# Nanobody mutations against a Methylococcaceae TIGR04073 protein

A methionine, long and flexible, marks one end of the greasy helical patch at this site. Two lysines, a glutamate and a stretch of loop complete the surface. The target is an exosortase system-associated protein of the TIGR04073 family from Methylococcaceae, and the binder is a nanobody (VHH).

Target sequence: MKQFRTLTLATAFALMTLASGAQADSAQKFGRGLAGMTCGVLELPGNIVKETRAKGPIGIPVGLALGVGMIVTRELVGVYEFLTAPFPVPPGFRPILSPEYPWDYFK

Starting nanobody: QVQLQESGGGLVQAGGSLRLSCAASGSSIINYLLGWYRQAPGKQRELVAVIDHTTGFYADSVKGRFTISRDNAKNTVYLQMDSLRPEDTAVYYCNAEHVLRGEDDYWGQGTQVTVSS

This is the structural model for those sequences.
């Protein structure tokens, strides 16, 4: 009977480590969603910076046009990730947007 | 994955017109910032025009002469080139940049445009 209890404890430990991994990924998705919801306005200056670096001065109006749309997109995706944080949708808890965080434009 | 194929290049006399087409396959272009670049021999590649969902943006050297447009139903972007000049001679490249994933960037193989005087 001790060998049965040992196998049961090992199985429970393995399940706990798997659940802990899914909880960590879920927590990361939750935090990412909050970041998008709270800092989504950074998409405007962020896209201006990104497009200006890539295209020169014409990047300013291009970045402005993209940035306005991306504020809305980042906010909506942020709500989605926040509300669906416990679930691996998309599979693997992967980010939907790039850059993953609104402040990453400025690195 | 998006694959881009340019067409419509060729030889034209100064003052003439050409229309370049860039057909996309593998994915819809609706979520892409689409653009045309050109590279003359011995020069660096330069932006000619770019279009978001509805609005075209142009380099000063082509403004008023070139028109960029997109047809999402045909999955194609166009560059209408009017009042062509010898200095417009270059290889023209189509570019697609994903709006949501800004590091997803795709290029065509290029089409030669030659403007004779």
């Amino acid at each position: 009977m001790k060998q049965f209890r040992t196998l049961t404890l090992a199985t429970a430990f393995a399940l706990m480590t798997l659940a802990s991994g899914a909880q960590a990924d879920s927590a990361q998705k939750f935090g990412r969603g909050l970041a998008g919801m709270t800092c989504g306005v950074l998409e405007l200056p962020g896209n201006i910076v990104k497009e200006t670096r890539a295209k020169g001065p014409i990047g300013i109006p291009v970045g402005l046009a993209l940035g306005v749309g991306m504020i809305v997109t980042r906010e909506l995706v942020g709500v989605y990730e926040f509300l669906t944080a416990p679930f691996p949708v998309p599979p693997g808890f992967r980010p939907i947007l790039s850059p993953e965080y609104p402040w990453d434009y400025f690195k | 994955q998006v694959q881009l194929q340019e067409s419509g290049g060729g030889l034209v006399q100064a003052g003439g017109s050409l229309r370049l087409s860039c057909a996309a396959s593998g994915s819809s272009i609706i979520n892409y910032l689409l653009g045309w670049y050109r590279q003359a021999p011995g020069k660096q590649r330069e932006l000619v025009a770019v279009i978001d969902h509805t609005t075209g943006f142009y380099a000063d050297s082509v403004k008023g002469r070139f028109t960029i447009s997109r047809d999402n139903a045909k999955n194609t972007v166009y560059l209408q080139m009017d009042s062509l000049r010898p200095e417009d001679t270059a290889v023209y490249y189509c570019n697609a940049e994903h709006v949501l994933r800004g590091e997803d960037d795709y290029w065509g193989q290029g089409t030669q445009v030659t403007v004779s005087s």

All structures and binding effects here came from computation, with no laboratory measurement. Numbering runs sequentially along each chain, without an antibody scheme.

At the start, the binder's L33 (CDR1), L47 (framework) and F57 (CDR2) lay against the target's helical surface, while CDR3 reached its lysines, M70 and the loop around S98. Each trial mutated the running best, initially this design.

## Trial 1: L33H, L100T, G102P

The binder's L33 touched target V62 and L66. In CDR3, its L100 met target M70 and L97 and formed a backbone hydrogen bond with S98, while its G102 grazed target K50 and S98. This variant's predicted affinity was far lower than the running best's. No reliable pose emerged. Replacing two leucines with polar residues may have weakened hydrophobic contact, but no mutation was isolated.

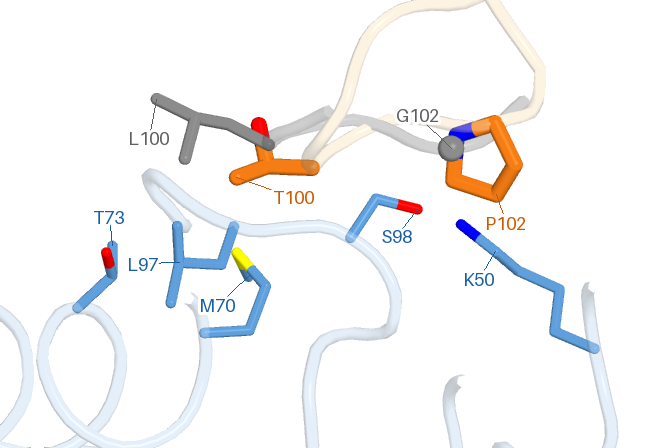
L100T and G102P overlaid on the earlier pose near target K50, M70, L97 and S98, with old side chains gray, new ones orange and target residues blue. Here and below, any dashes link polar atoms that lie close in one sampled model; the text goes by what most predictions agree on, which may be fewer bonds.

## Trial 2: L33Q, R101M

The binder's L33 rested on target V62 and L66, and its R101 (CDR3) hydrogen-bonded to the backbone of target P95 and I96. Introducing both mutations brought a large decline in predicted binding. The complex could not be modelled with confidence. Glutamine puts a polar amide against hydrocarbon, and methionine lacks arginine's hydrogen-bond donors, so either could have hurt.

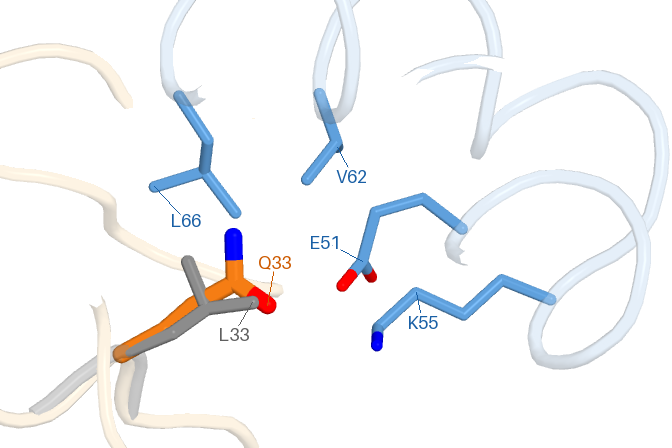
L33Q overlaid on the earlier pose near target E51, K55, V62 and L66.

## Trial 3: A59M, E97D, G102T

The binder's E97 (CDR3) formed salt bridges with target K50 and K55, close to the like-charged E51. Its A59 (CDR2) brushed target I58, and its G102 brushed target K50 and S98. The variant was expected to bind far less avidly than the running best.

Binder D97 lost both bridges but remained near target E51, suggesting that the shorter acid kept the repulsion without reaching the lysines. Binder M59 made no stable contact, and T102 only skimmed target I96 and L97.

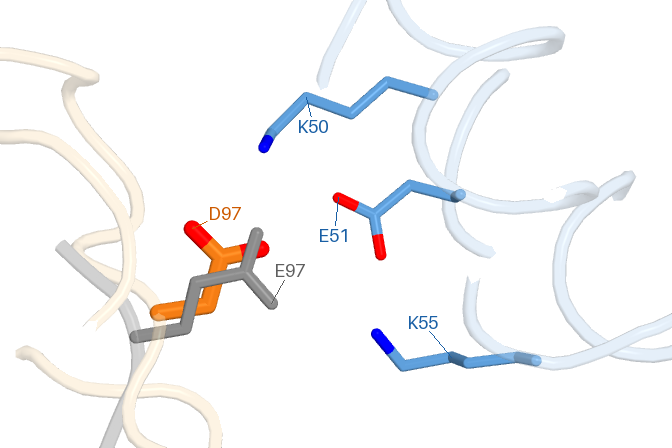
E97D with target K50, E51 and K55.

## Trial 4: D52H, V99I

The binder's D52 (CDR2) only grazed target A65 and L66, while its V99 (CDR3) lay against target L66 and M70. Per the model, the pair probably enhanced recognition of the target, and both mutations were carried forward.

Binder H52 settled onto target A65 and L66, and I99 kept only target L66. Binder V50 gained contact with target K55, while L100 lost target M70. A ring plausibly suited this nonpolar patch better than a carboxylate, although neither mutation was tested alone.

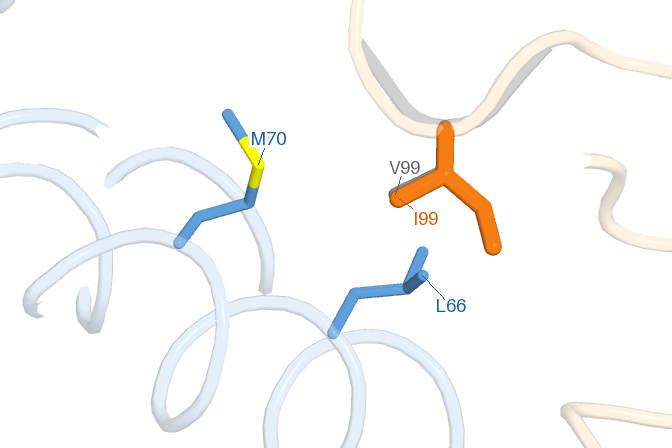
V99I with target L66 and M70.

## Trial 5: G102P

The binder's G102 had only a glancing contact with target K50 and S98. With proline there, predicted affinity was higher than the running best's, and the mutation was kept. The ring sat against both target residues. It probably supplied contact surface that glycine lacked, and may also have stiffened CDR3 in a useful shape.

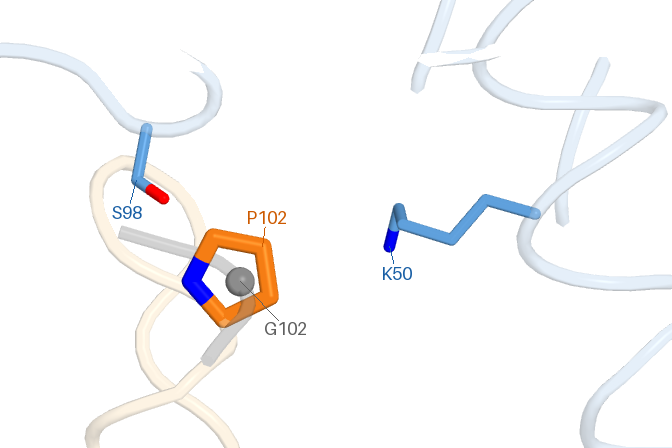
G102P with target K50 and S98.

## Trial 6: L33G, L100F, E103D

The binder's L33 now touched target V62. Its L100 contacted target L97 and bonded to the S98 backbone, and its E103 (CDR3) also hydrogen-bonded to target S98. These mutations produced a steep fall in modelled binding.

Binder F100 added target M70 and T73, and both bonds to S98 survived. However, binder G33 made no lasting contact, and E97 lost its bridge to target K55. The extra aromatic contact apparently could not offset those losses.

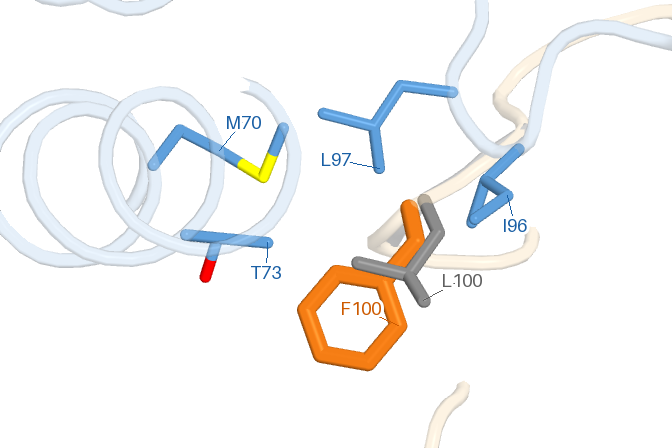
L100F with target M70, T73, I96 and L97.

## Trial 7: L33N, F57H

The binder's L33 and F57 both touched target V62, and F57 also covered target P61. The double mutant was predicted to bind much less avidly than the running best. It had no dependable pose. Both replacements were more polar, which probably suited this hydrocarbon surface poorly.

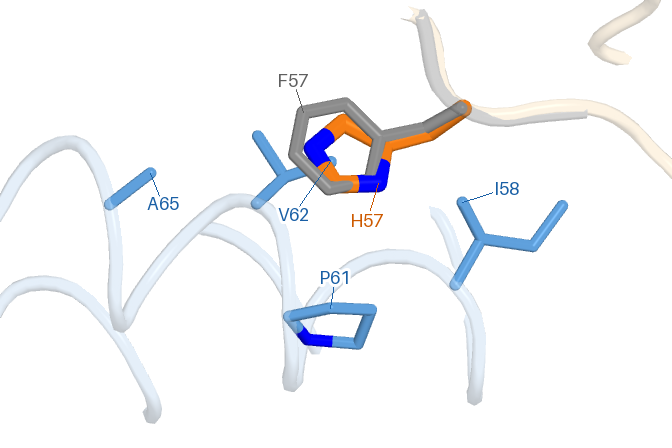
F57H overlaid on the earlier pose near target I58, P61, V62 and A65.

## Trial 8: H52I, P102Q

The binder's H52 lay on target A65 and L66, and its P102 on target K50 and S98. In the model, the pair probably impaired recognition.

Binder I52 shifted to target V62 and L66. Binder Q102 kept proline's partners, added target P99 and Y105, and hydrogen-bonded to target N47, Y105 and the S98 backbone. These richer contacts did not explain the result; losing either ring may have mattered more.

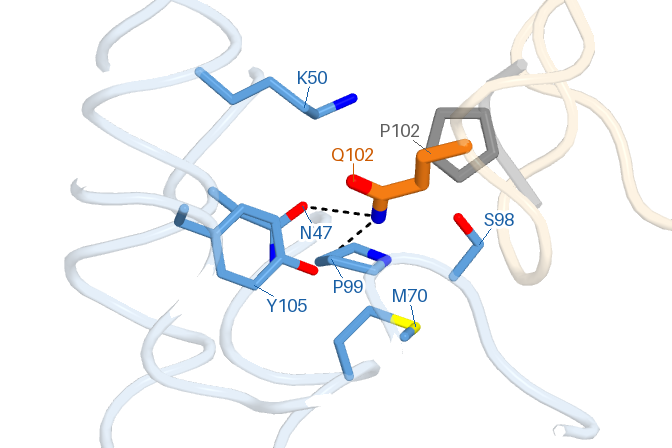
P102Q with target N47, K50, S98, P99 and Y105.

## Trial 9: H53L

The binder's H53 (CDR2) had no stable contact with the target. The variant's predicted affinity was similar to the running best's. Leucine made no lasting contact either, suggesting that the position lay outside the interface, and it was not kept.

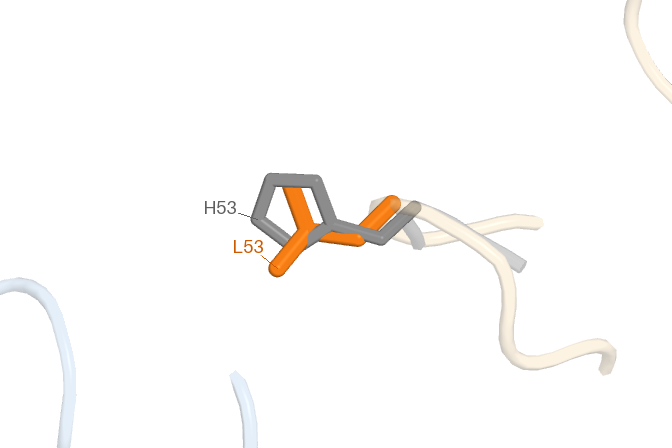
H53L, with no target residue close enough to be drawn.

## Trial 10: N31G, L100P

The binder's N31 (CDR1) did not engage the target, while its L100 touched target L97 and bonded to the S98 backbone. Introducing the pair gave no real shift in predicted binding, and neither was retained.

Binder G31 remained unengaged, and P100 lost target L97 but kept the backbone bond. Binder L33 and I99 picked up target L66 and M70, respectively, perhaps compensating.

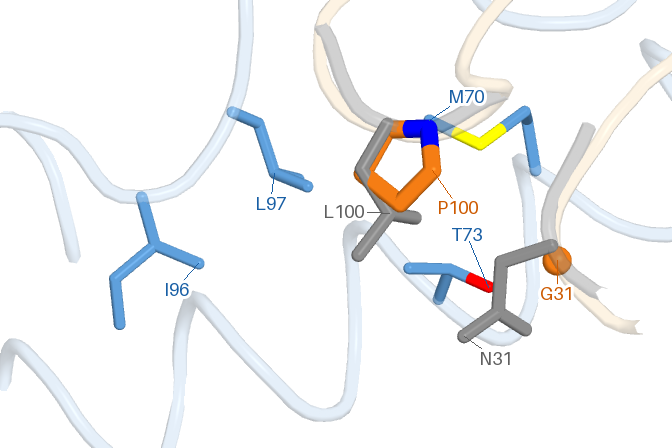
L100P and N31G, with target M70, T73, I96 and L97.

## Trial 11: L33Y

The binder's L33 rested against target V62. With tyrosine there, the binder was expected to bind far less avidly than the running best. No credible pose was found. This single mutation showed the position's sensitivity directly: a bulky ring with a hydroxyl probably fitted poorly where the aliphatic leucine had sat.

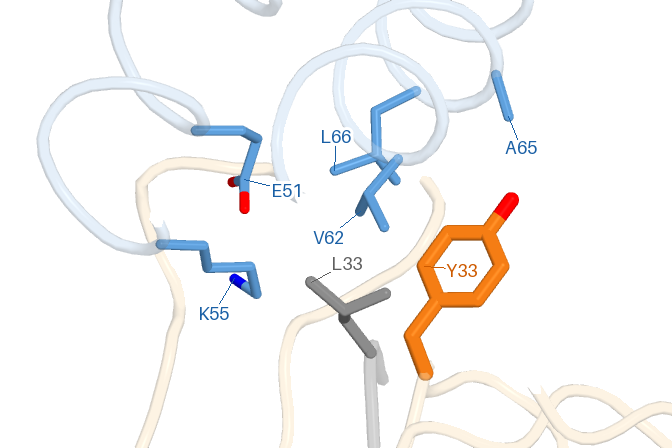
L33Y overlaid on the earlier pose near target K55, V62, A65 and L66.

## Trial 12: H52Y

The binder's H52 covered target A65 and L66. Per the model, tyrosine probably left recognition intact. It contacted the same two residues, suggesting that either flat ring could serve here. Histidine stayed in the running best.

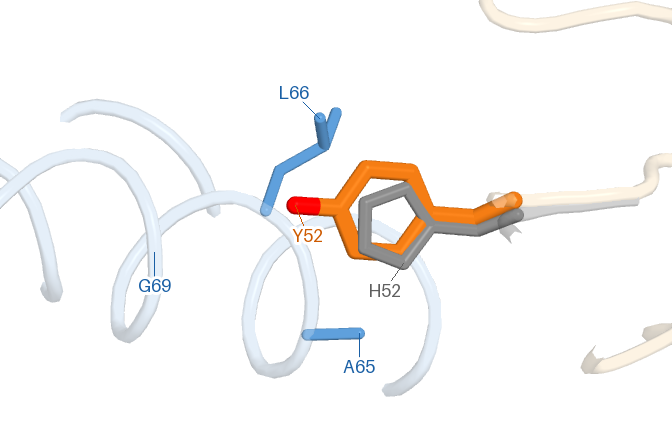
H52Y with target A65, L66 and G69.

## Trial 13: L100Q, P102Y, E103D

The binder's L100 touched target L97, its P102 touched target K50 and S98, and its L100 backbone and E103 both bonded to target S98. This variant's predicted affinity was lower than the running best's.

Binder Q100 kept its contacts and added target T73. Binder Y102 added target P99 and a backbone bond to S98, but D103 lost its hold. That lost bond, or a looser loop without proline, may have outweighed the gains.

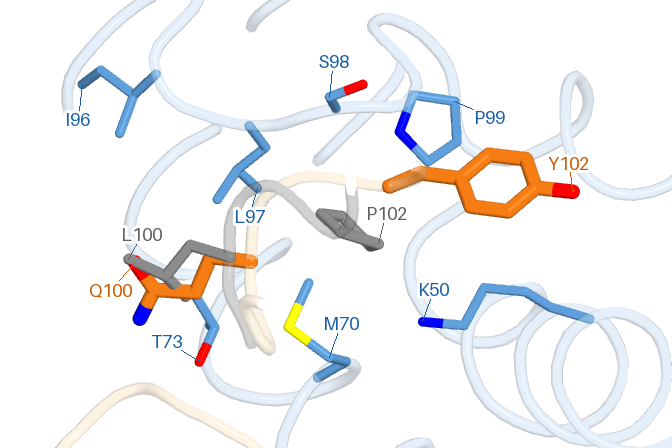
L100Q and P102Y with target K50, T73, L97, S98 and P99.

## Trial 14: R101D

In the running best, the binder's R101 leaned on target S98. Introducing aspartate brought a decline in computed binding. Binder D101 still touched that serine, but E103 lost its hydrogen bond to it. A new negative charge so near the binder's glutamate may have unsettled the loop.

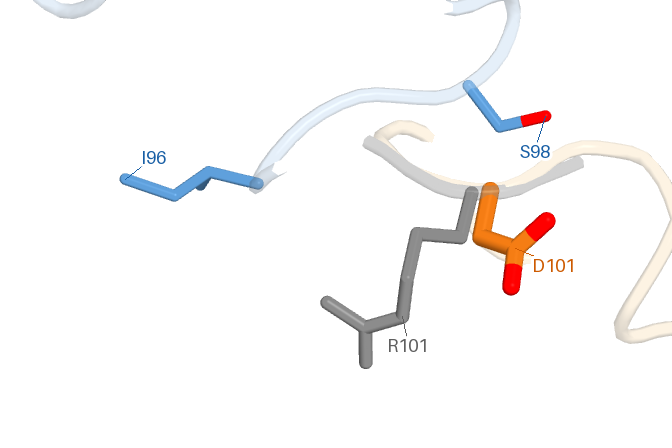
R101D with target I96 and S98.

## Trial 15: I30V, L100P, D105N

The binder's I30 (CDR1) and D105 (CDR3) had no steady partners, while its L100 touched target L97 and bonded to the S98 backbone. The variant was predicted to bind more avidly than the running best, and all three mutations were carried forward.

Binder P100 kept only the backbone bond, but I99 gained target M70 and R101 gained target I96. Binder V30 and N105 stayed unengaged. Proline may have helped position its neighbors, yet it brought no gain alongside N31G, so the other mutations may have contributed.

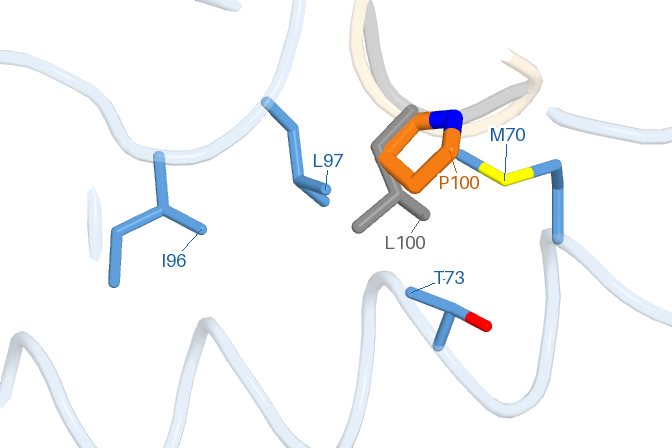
L100P with target M70, T73, I96 and L97.

## Trial 16: T54G, P100L, P102G

The binder's T54 (CDR2) made no stable contact, its P100 bonded to the backbone of target S98, and its P102 met target K50 and S98. According to the model, these mutations probably impaired recognition.

Binder G54 stayed unengaged, L100 regained target M70 and L97, and G102 merely brushed its partners. Binder F57, I99 and R101 lost target I58, M70 and I96, respectively. This was consistent with the prolines organizing CDR3.

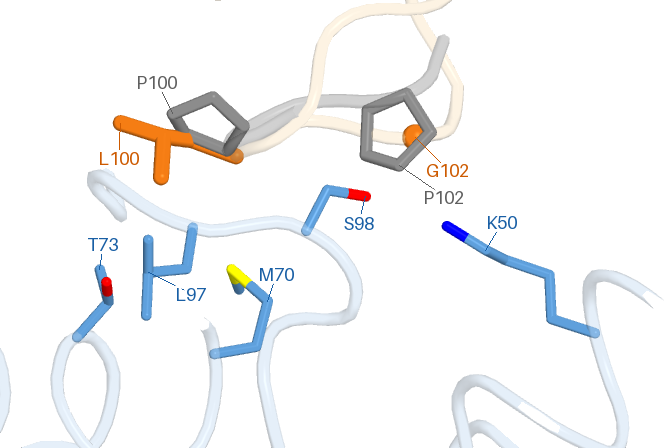
P100L and P102G with target K50, M70, L97 and S98.

## Trial 17: V50W, I99V, R101M

The binder's V50 (CDR2) touched target K55, and its I99 touched target L66 and M70. Its R101 lay against target I96 and bonded to the P95 and I96 backbone, near the like-charged R94. The variant's predicted affinity was far lower than the running best's. Its pose was unresolved, so crowding by tryptophan, a shorter hydrophobic side chain and lost arginine bonds all remained possible causes.

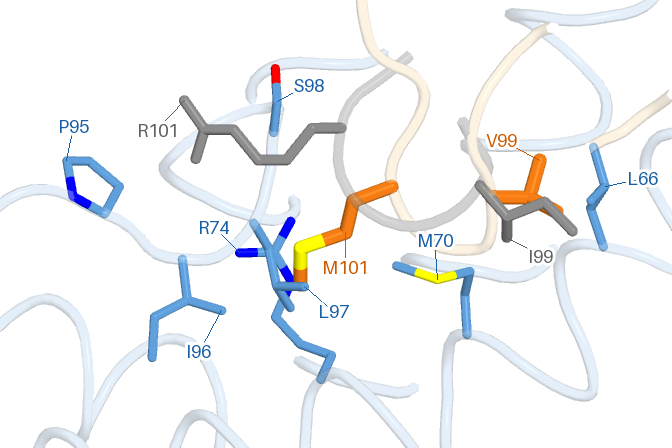
R101M and I99V overlaid on the earlier pose near target L66, M70, P95 and I96.

## Trial 18: V50Y, Y58W

The binder's V50 sat against target K55, and its Y58 (CDR2) skimmed target I58. Introducing the pair caused a sharp drop in predicted binding. No trustworthy pose resulted. Both side chains grew, and the shared failure with V50W hinted at limited room at binder position 50, though neither trial isolated it.

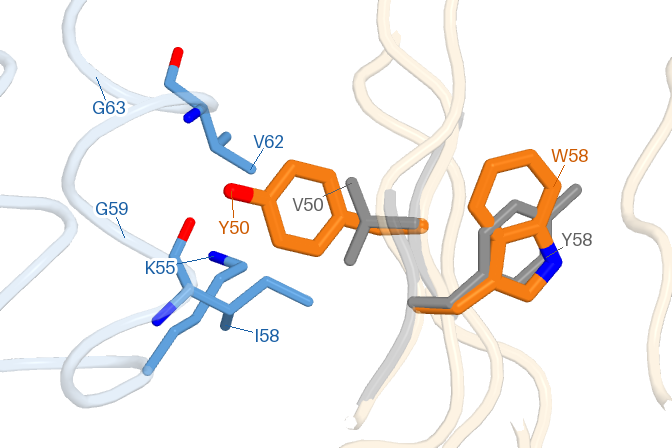
V50Y and Y58W overlaid on the earlier pose near target K55, I58 and V62.

## Trial 19: E97L, P100F

The binder's E97 bridged target K50 and K55 near E51, and its P100 bonded to the backbone of target S98. The variant was expected to bind far less avidly than the running best. It could not be placed reliably. Leucine cannot form salt bridges, which offered a likely explanation, although phenylalanine may also have disturbed the loop.

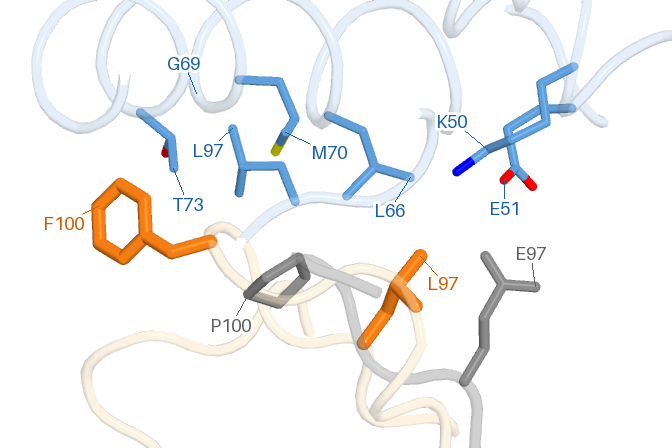
P100F and E97L overlaid on the earlier pose near target K50, E51, M70 and L97.

## The best design

The overall best came from trial 15 and carried I30V, D52H, V99I, L100P, G102P and D105N. It was predicted to bind far better than the starting nanobody, with a confidently modelled interface.

Final nanobody: QVQLQESGGGLVQAGGSLRLSCAASGSSIVNYLLGWYRQAPGKQRELVAVIHHTTGFYADSVKGRFTISRDNAKNTVYLQMDSLRPEDTAVYYCNAEHIPRPEDNYWGQGTQVTVSS

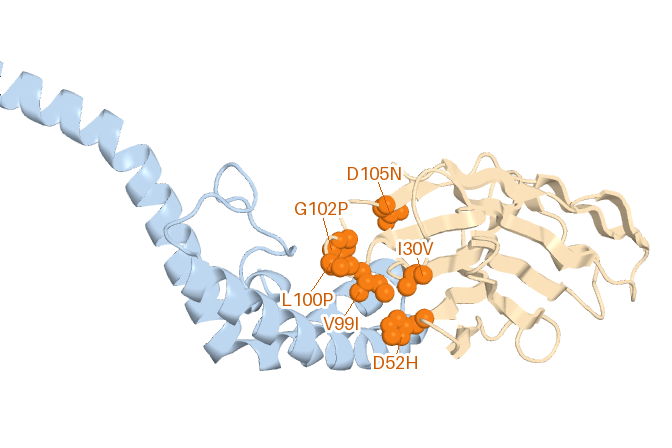
The final complex, with the target pale blue, the binder pale orange and side chains that differ from the start as orange spheres.

## What this target wants from a binder

On the helical patch, the predictions favored binder L33 against target V62, F57 over target I58, P61 and V62, and I99 against target L66 and M70. Histidine or tyrosine at binder position 52 suited target A65 and L66. Binder L47 and V50 met target K55, and binder E97 had the charge and reach to bridge target K50 and K55.

Along the target's loop, they favored binder P102 against K50 and S98, with R101 bonded to the P95 and I96 backbone. Binder P100 and E103 supplied hydrogen bonds to target S98.

The predictions argued against replacing binder L33, shortening or neutralizing E97, putting large aromatics at position 50, or making position 101 acidic, although only L33Y and R101D were tested alone. Extra contacts did not reliably help, and the favored designs combined hydrophobic contact and both salt bridges with a proline-containing CDR3.